The starting design is a 64-residue minibinder that lays one strand and two helices against its target, cyclic pyranopterin monophosphate synthase.

Target sequence: MSNFTHINKDNNPKMVDVSDKKTTKRTATAKATLFLGKEILSHFTNDELITKKGPVFQTAIIAGIQGVKKTSELIPMCHPLLINGVDVDIKIADSETIEVFCKVTIEGKTGVEMEALTGVNITCLTIYDMCKSISQEIVIKEVRLLEKTGGKSDIKNG

Starting binder sequence: HVDDTPEAKERTVAAVRRAVDEIVDRMENGGIEVRMRAGGVTASTPAEFRALLEKVAAYIRAND

All structures and outcomes described here are computed predictions, not laboratory measurements.

The binder's first strand pairs with a target strand, with E33, R35 and R37 making backbone hydrogen bonds to target N84, V86, V88 and I90. The alternating side chains, binder V34, M36 and A38, face a target helix at I65, I61 and F57. The binder's first helix meets that helix from I62 to K69, while its second runs from target I65 toward the loop spanning I50 to P55.

Trial 1 makes N63E, near the binder's C terminus, and scores level with the starting design. The asparagine only grazes target K52, and the glutamate finds no lasting contact despite its complementary charge. The starting design remains the running best.

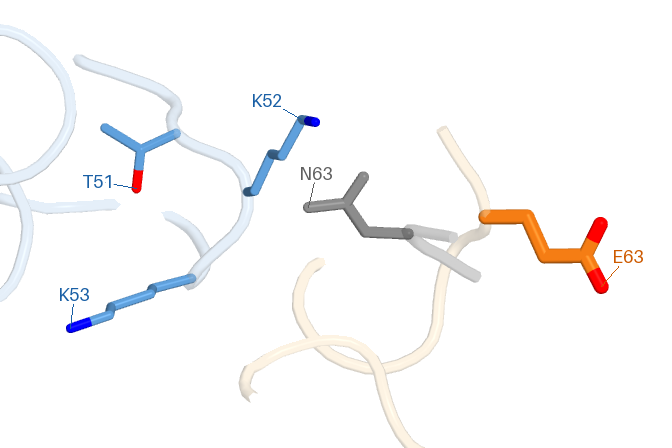
N63E beside target T51, K52 and K53, with the old side chain gray, the new one orange and target residues blue. Dashes in these pictures mark polar contacts in a single prediction; a bond that most other predictions lack is treated as absent in the text.

Trial 2 combines G40N and V56D, which are predicted to be harmless but bring no gain and are dropped. In a binder loop, N40 adds a hydrogen bond to the backbone of target N46. On the second helix, D56 rests against target P55 as valine does, while binder L52 loses its contact with target I62.

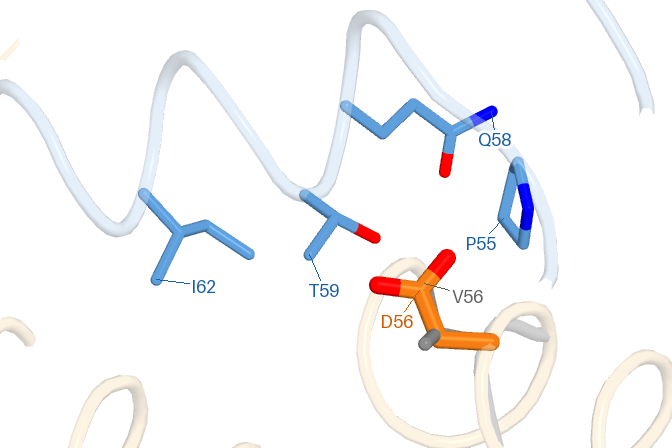
V56D with target P55, Q58, T59 and I62.

With R26K in trial 3, the modelled interaction is essentially unchanged, and arginine stays. Either side chain reaches from the first helix to target K69, so one positive charge still lies beside another.

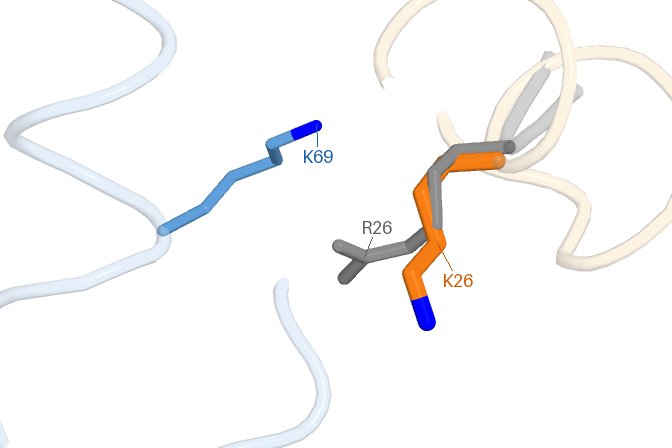
R26K beside target K69.

Trial 4, A38W, scores about the same as the running best and is not kept. Alanine at this end of the first strand meets target F57. Tryptophan also reaches target Q58 and I61 and hydrogen bonds to the backbone of D47. Binder V41, F49 and L52 lose contacts, however, which may offset the gains.

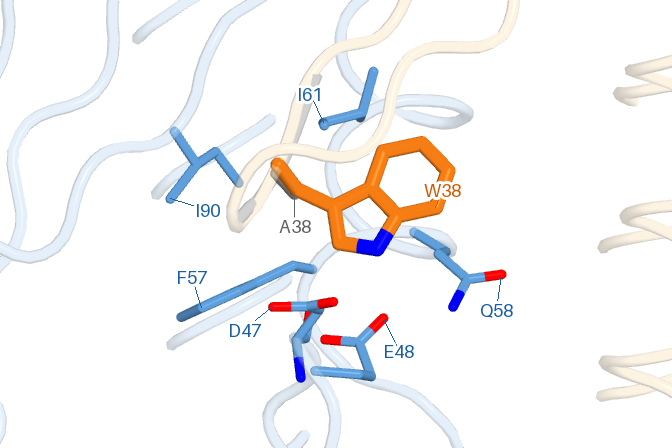
A38W among target D47, F57, Q58 and I61.

Trial 5 pairs E22A with R26V and is disfavored by the calculation. These first-helix substitutions remove the side chains that hydrogen bond to target Q66 and lie along K69. Shorter replacements may fail to reach them, but the variant has no reliable bound arrangement, and neither substitution can be blamed alone.

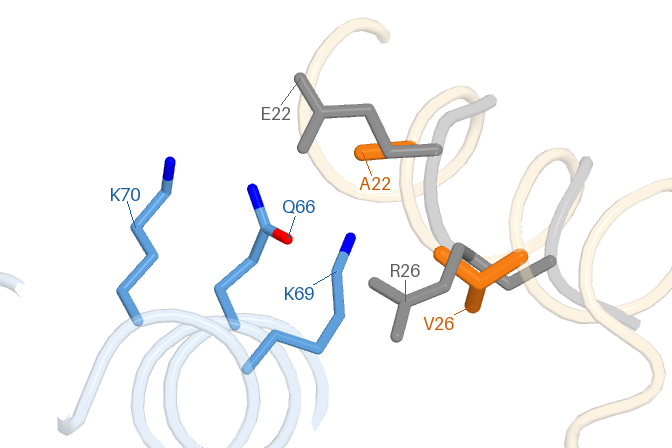
E22A and R26V with target Q66, K69 and K70.

In trial 6, A38N scores below the running best. The binder cannot be placed with confidence, so the new contacts are unknown. One possibility is that a small polar amide gives up water beside target F57 without gaining enough packing in return.

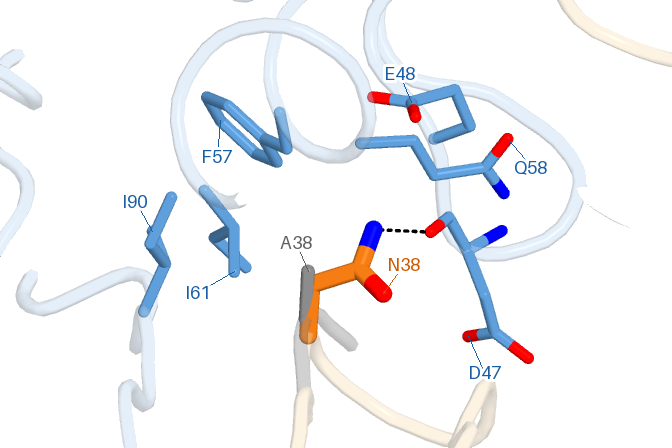
A38N near target F57, Q58, I61 and I90.

Trial 7 brings R35K and A38Y, a pair the calculation treats as neutral, so neither is retained. Binder K35 preserves the strand pairing and the contact with target D87. Binder Y38 extends beyond target F57 to D47, E48, Q58 and I61, hydrogen bonding to Q58, while binder V41 loses its hold on that glutamine. Again, an aromatic ring fits without evident benefit.

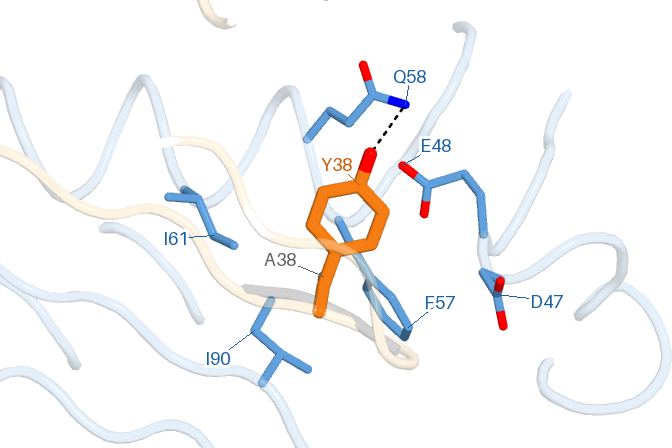
A38Y among target D47, E48, F57, Q58 and I61.

R37L, in trial 8, is predicted to be harmful. The arginine lies against target D89 and forms a salt bridge with it, which leucine cannot do. Losing that attraction may loosen the strand pairing, although no dependable structure is available to show it.

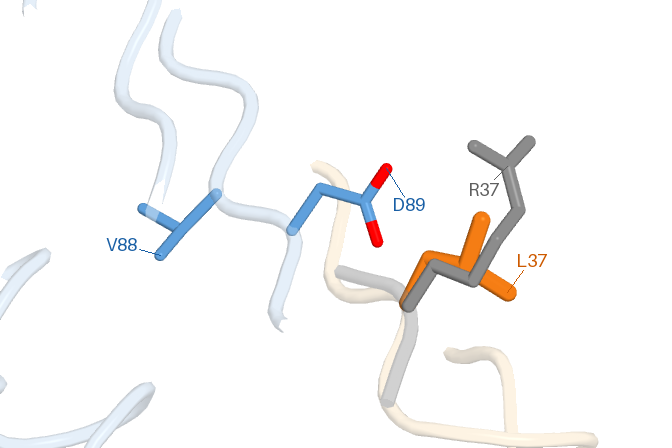
R37L opposite target V88 and D89.

Trial 9 joins K55R to N63V, and the modelled interaction gets stronger. On the second helix, position 55 only brushes target Q58 before and after. Binder V63 settles against target K52, plausibly using the hydrocarbon part of the lysine. That is the clearer structural change, but the two effects are not separated. Both substitutions enter the running best.

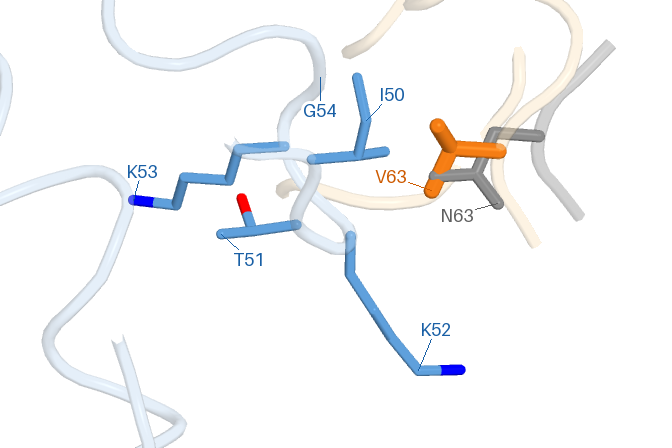
N63V beside the target loop from I50 to G54.

In trial 10, L52V scores above the running best and is carried forward. Leucine on the second helix presses against target Q58 and I62, whereas the shorter valine only skims them. Binder M36 gains contact with target Q58, perhaps because it has more room, though the contacts do not fully explain the improvement.

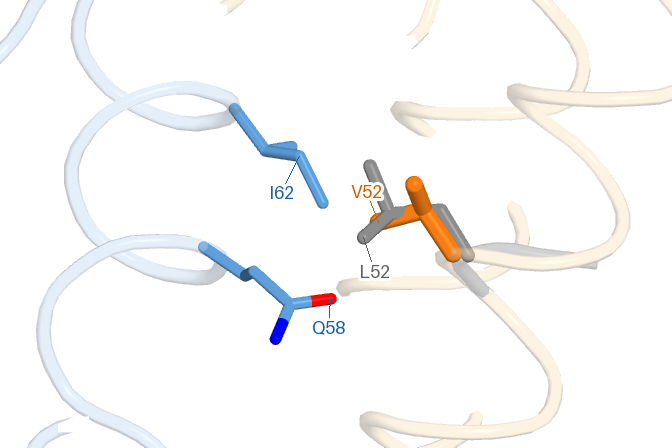
L52V facing target Q58 and I62.

Trial 11, I32V, is favored by the calculation and also kept. In the loop before the first strand, isoleucine rests on target I83 and N84, while valine lightly touches these and G85. The contacts leave it unclear why the smaller residue helps.

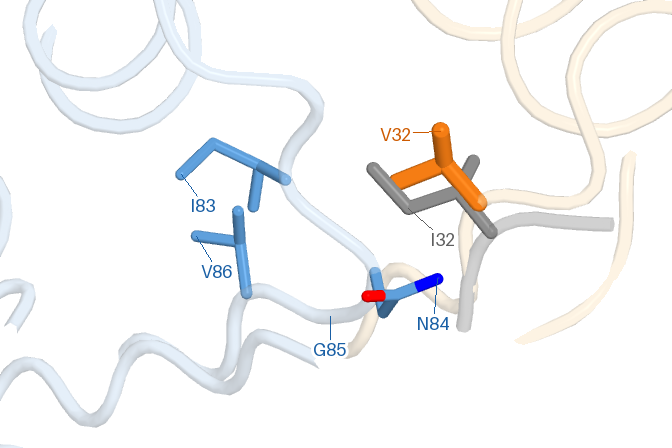
I32V beside target I83, N84, G85 and V86.

Trial 12 makes E33Q, R35F, M36I and F49Q together and scores far below the running best. Three substitutions alter the pairing strand, including the methionine against target Q58 and I61. The fourth puts a polar amide where phenylalanine covers target I65. Disturbed hydrophobic packing is a reasonable guess, but no trustworthy complex emerges and the cause cannot be isolated.

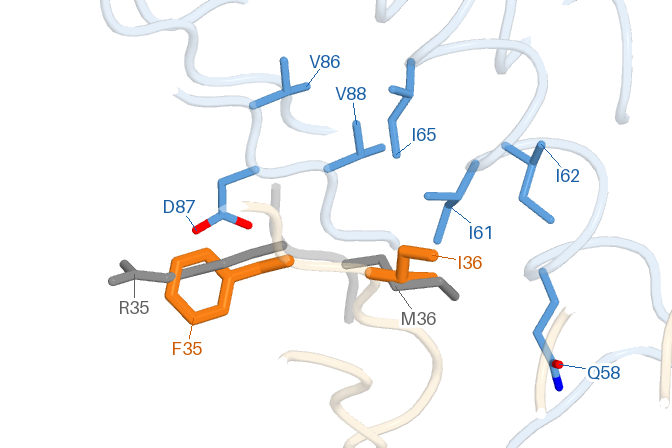
R35F and M36I with target Q58, I61, I65 and D87.

R26E is predicted to be harmless in trial 13, with no advantage that would displace the running best. Glutamate still lies along target K69 and replaces a meeting of like charges with a salt bridge. Such a bridge may be worth little where water competes for both partners.

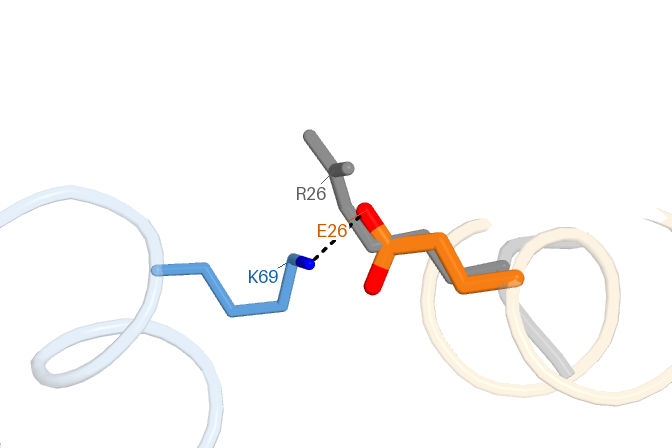
R26E beside target K69.

With E22G and R37Y in trial 14, the modelled interaction gets weaker. In the running best, binder E22 hydrogen bonds to target Q66 and forms a salt bridge with K69. Glycine loses both and generally supports helices poorly. Binder Y37 keeps the strand pairing and contact with target D89 but has no positive charge, and binder G40 loses a backbone hydrogen bond to target D47. Either substitution could be responsible.

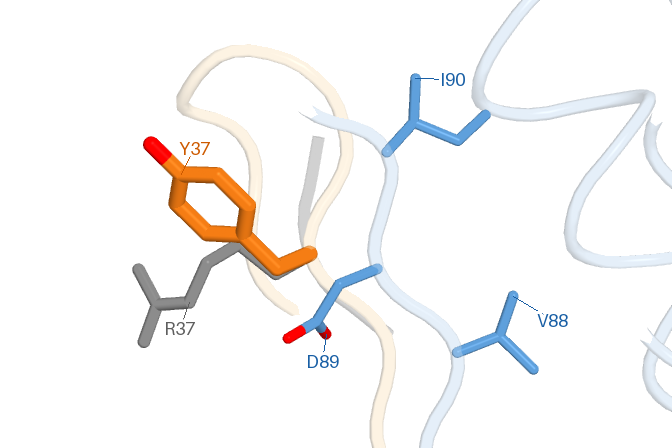
R37Y opposite target V88, D89 and I90.

Trial 15 combines T12R and Y59L, which together are predicted to be helpful and join the running best. From the first helix, R12 just reaches target K52 and K53, where threonine has no lasting contact. On the second, L59 retains the contacts with target I50 and P55, suggesting that an aliphatic side chain suffices. Binder V2 and V56 also gain contacts with target K52 and Q58, respectively.

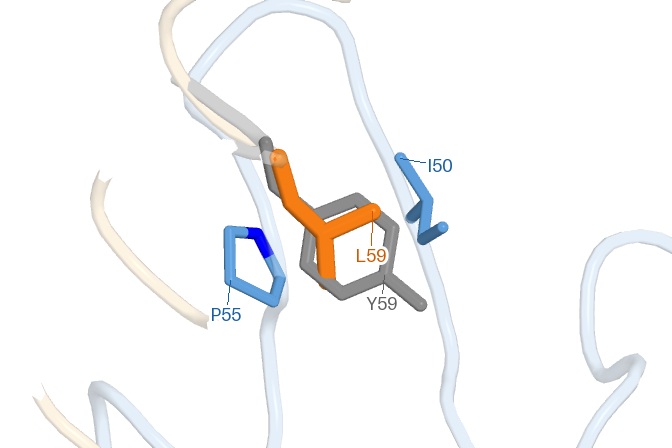
Y59L beside target I50 and P55.

Trial 16, E33L with F49R, is strongly disfavored by the calculation. Binder R49 no longer covers target I65, and the strand pairing frays, losing backbone hydrogen bonds from binder positions 33, 35 and 37 to target N84, V88 and I90. A charge in a hydrophobic position may shift the strand, though E33L could also contribute.

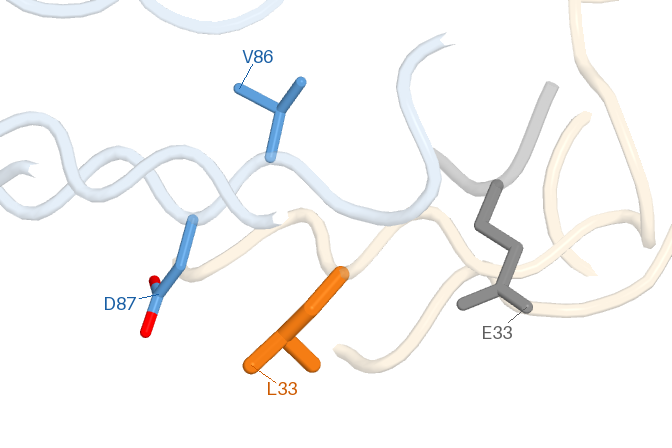
E33L near target V86 and D87, with the old binder overlaid on the new pose.

Trial 17 introduces D4N, R26W, G39P and A51E, and scores above the running best, so all four are kept. Binder W26 gives up the hydrogen bond that arginine by now makes to target Q66, but stays against K69 and reaches the hydrophobic I65, I83 and V86. In the loop after the first strand, P39 nestles against target F44, F57, I90 and I92, where glycine only skims D47 and I90. Binder N4 hydrogen bonds to the backbone of target K52, while position 51 stays out of steady contact. The added hydrophobic coverage plausibly explains the gain, but the credit belongs to the group.

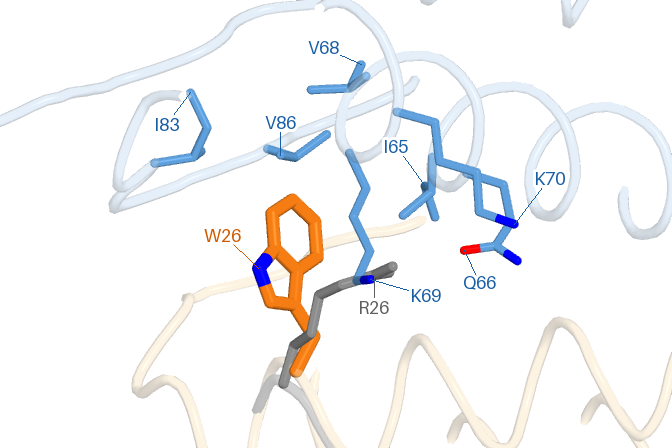
R26W among target I65, Q66, K69, I83 and V86.

In trial 18, I23R is predicted to be harmful and is set aside. The isoleucine on the first helix covers target I62, I65 and Q66. Arginine keeps only I65 and brings a positive charge close to target K69. Binder A19, E22 and W26 also lose contacts, suggesting that a long charged side chain unsettles this face of the helix.

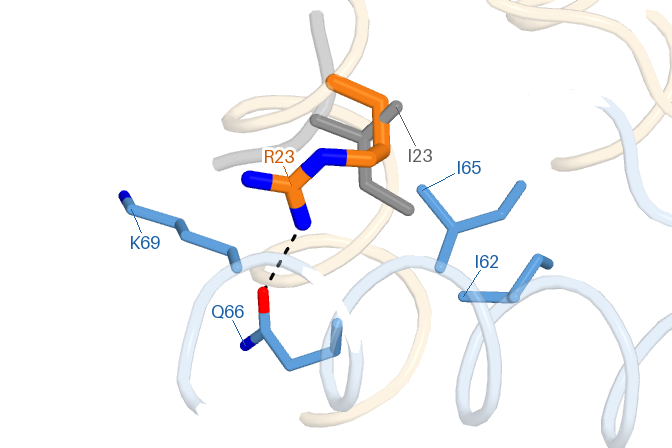
I23R facing target I62, I65, Q66 and K69.

The overall best is the design from trial 17, carrying D4N, T12R, R26W, I32V, G39P, A51E, L52V, K55R, Y59L and N63V. It scores far above the starting design, and its interface is predicted with confidence.

Final binder sequence: HVDNTPEAKERRVAAVRRAVDEIVDWMENGGVEVRMRAPGVTASTPAEFREVLERVAALIRAVD

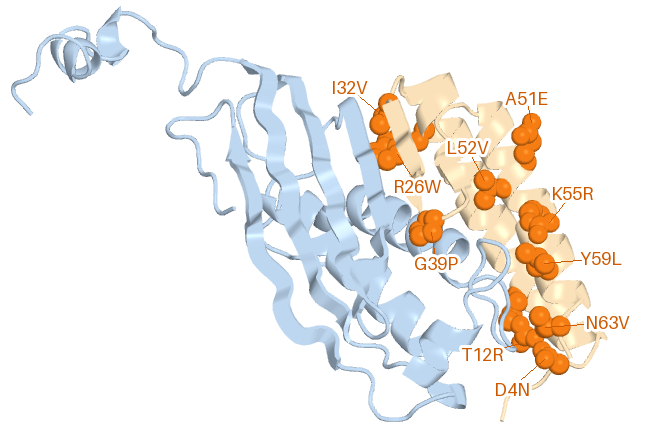
The final complex, with the target pale blue, the binder pale orange and side chains that differ from the start as orange spheres.

Against this target, the predictions favor a binder strand that pairs through positions 33, 35 and 37, with positive side chains facing target D87 and D89. Along the target helix they favor hydrophobic residues at binder positions 20, 23, 34, 36 and 49, bordered by a glutamate at 22 for target Q66 and K70. The preferred design extends this surface with tryptophan at 26 and proline at 39, and meets the target loop with aliphatic residues at 59 and 63 and a hydrogen bond from N4, though these arrive only in combinations. Valine is favored over its larger relatives at binder positions 32 and 52.

Extra aromatic bulk at binder position 38 and a salt bridge from 26 bring no predicted gain. The predictions argue against arginine at 23, leucine at 37 and asparagine at 38. With less certainty about the individual cause, they also argue against shortening E22, or making F49 polar while altering the pairing strand.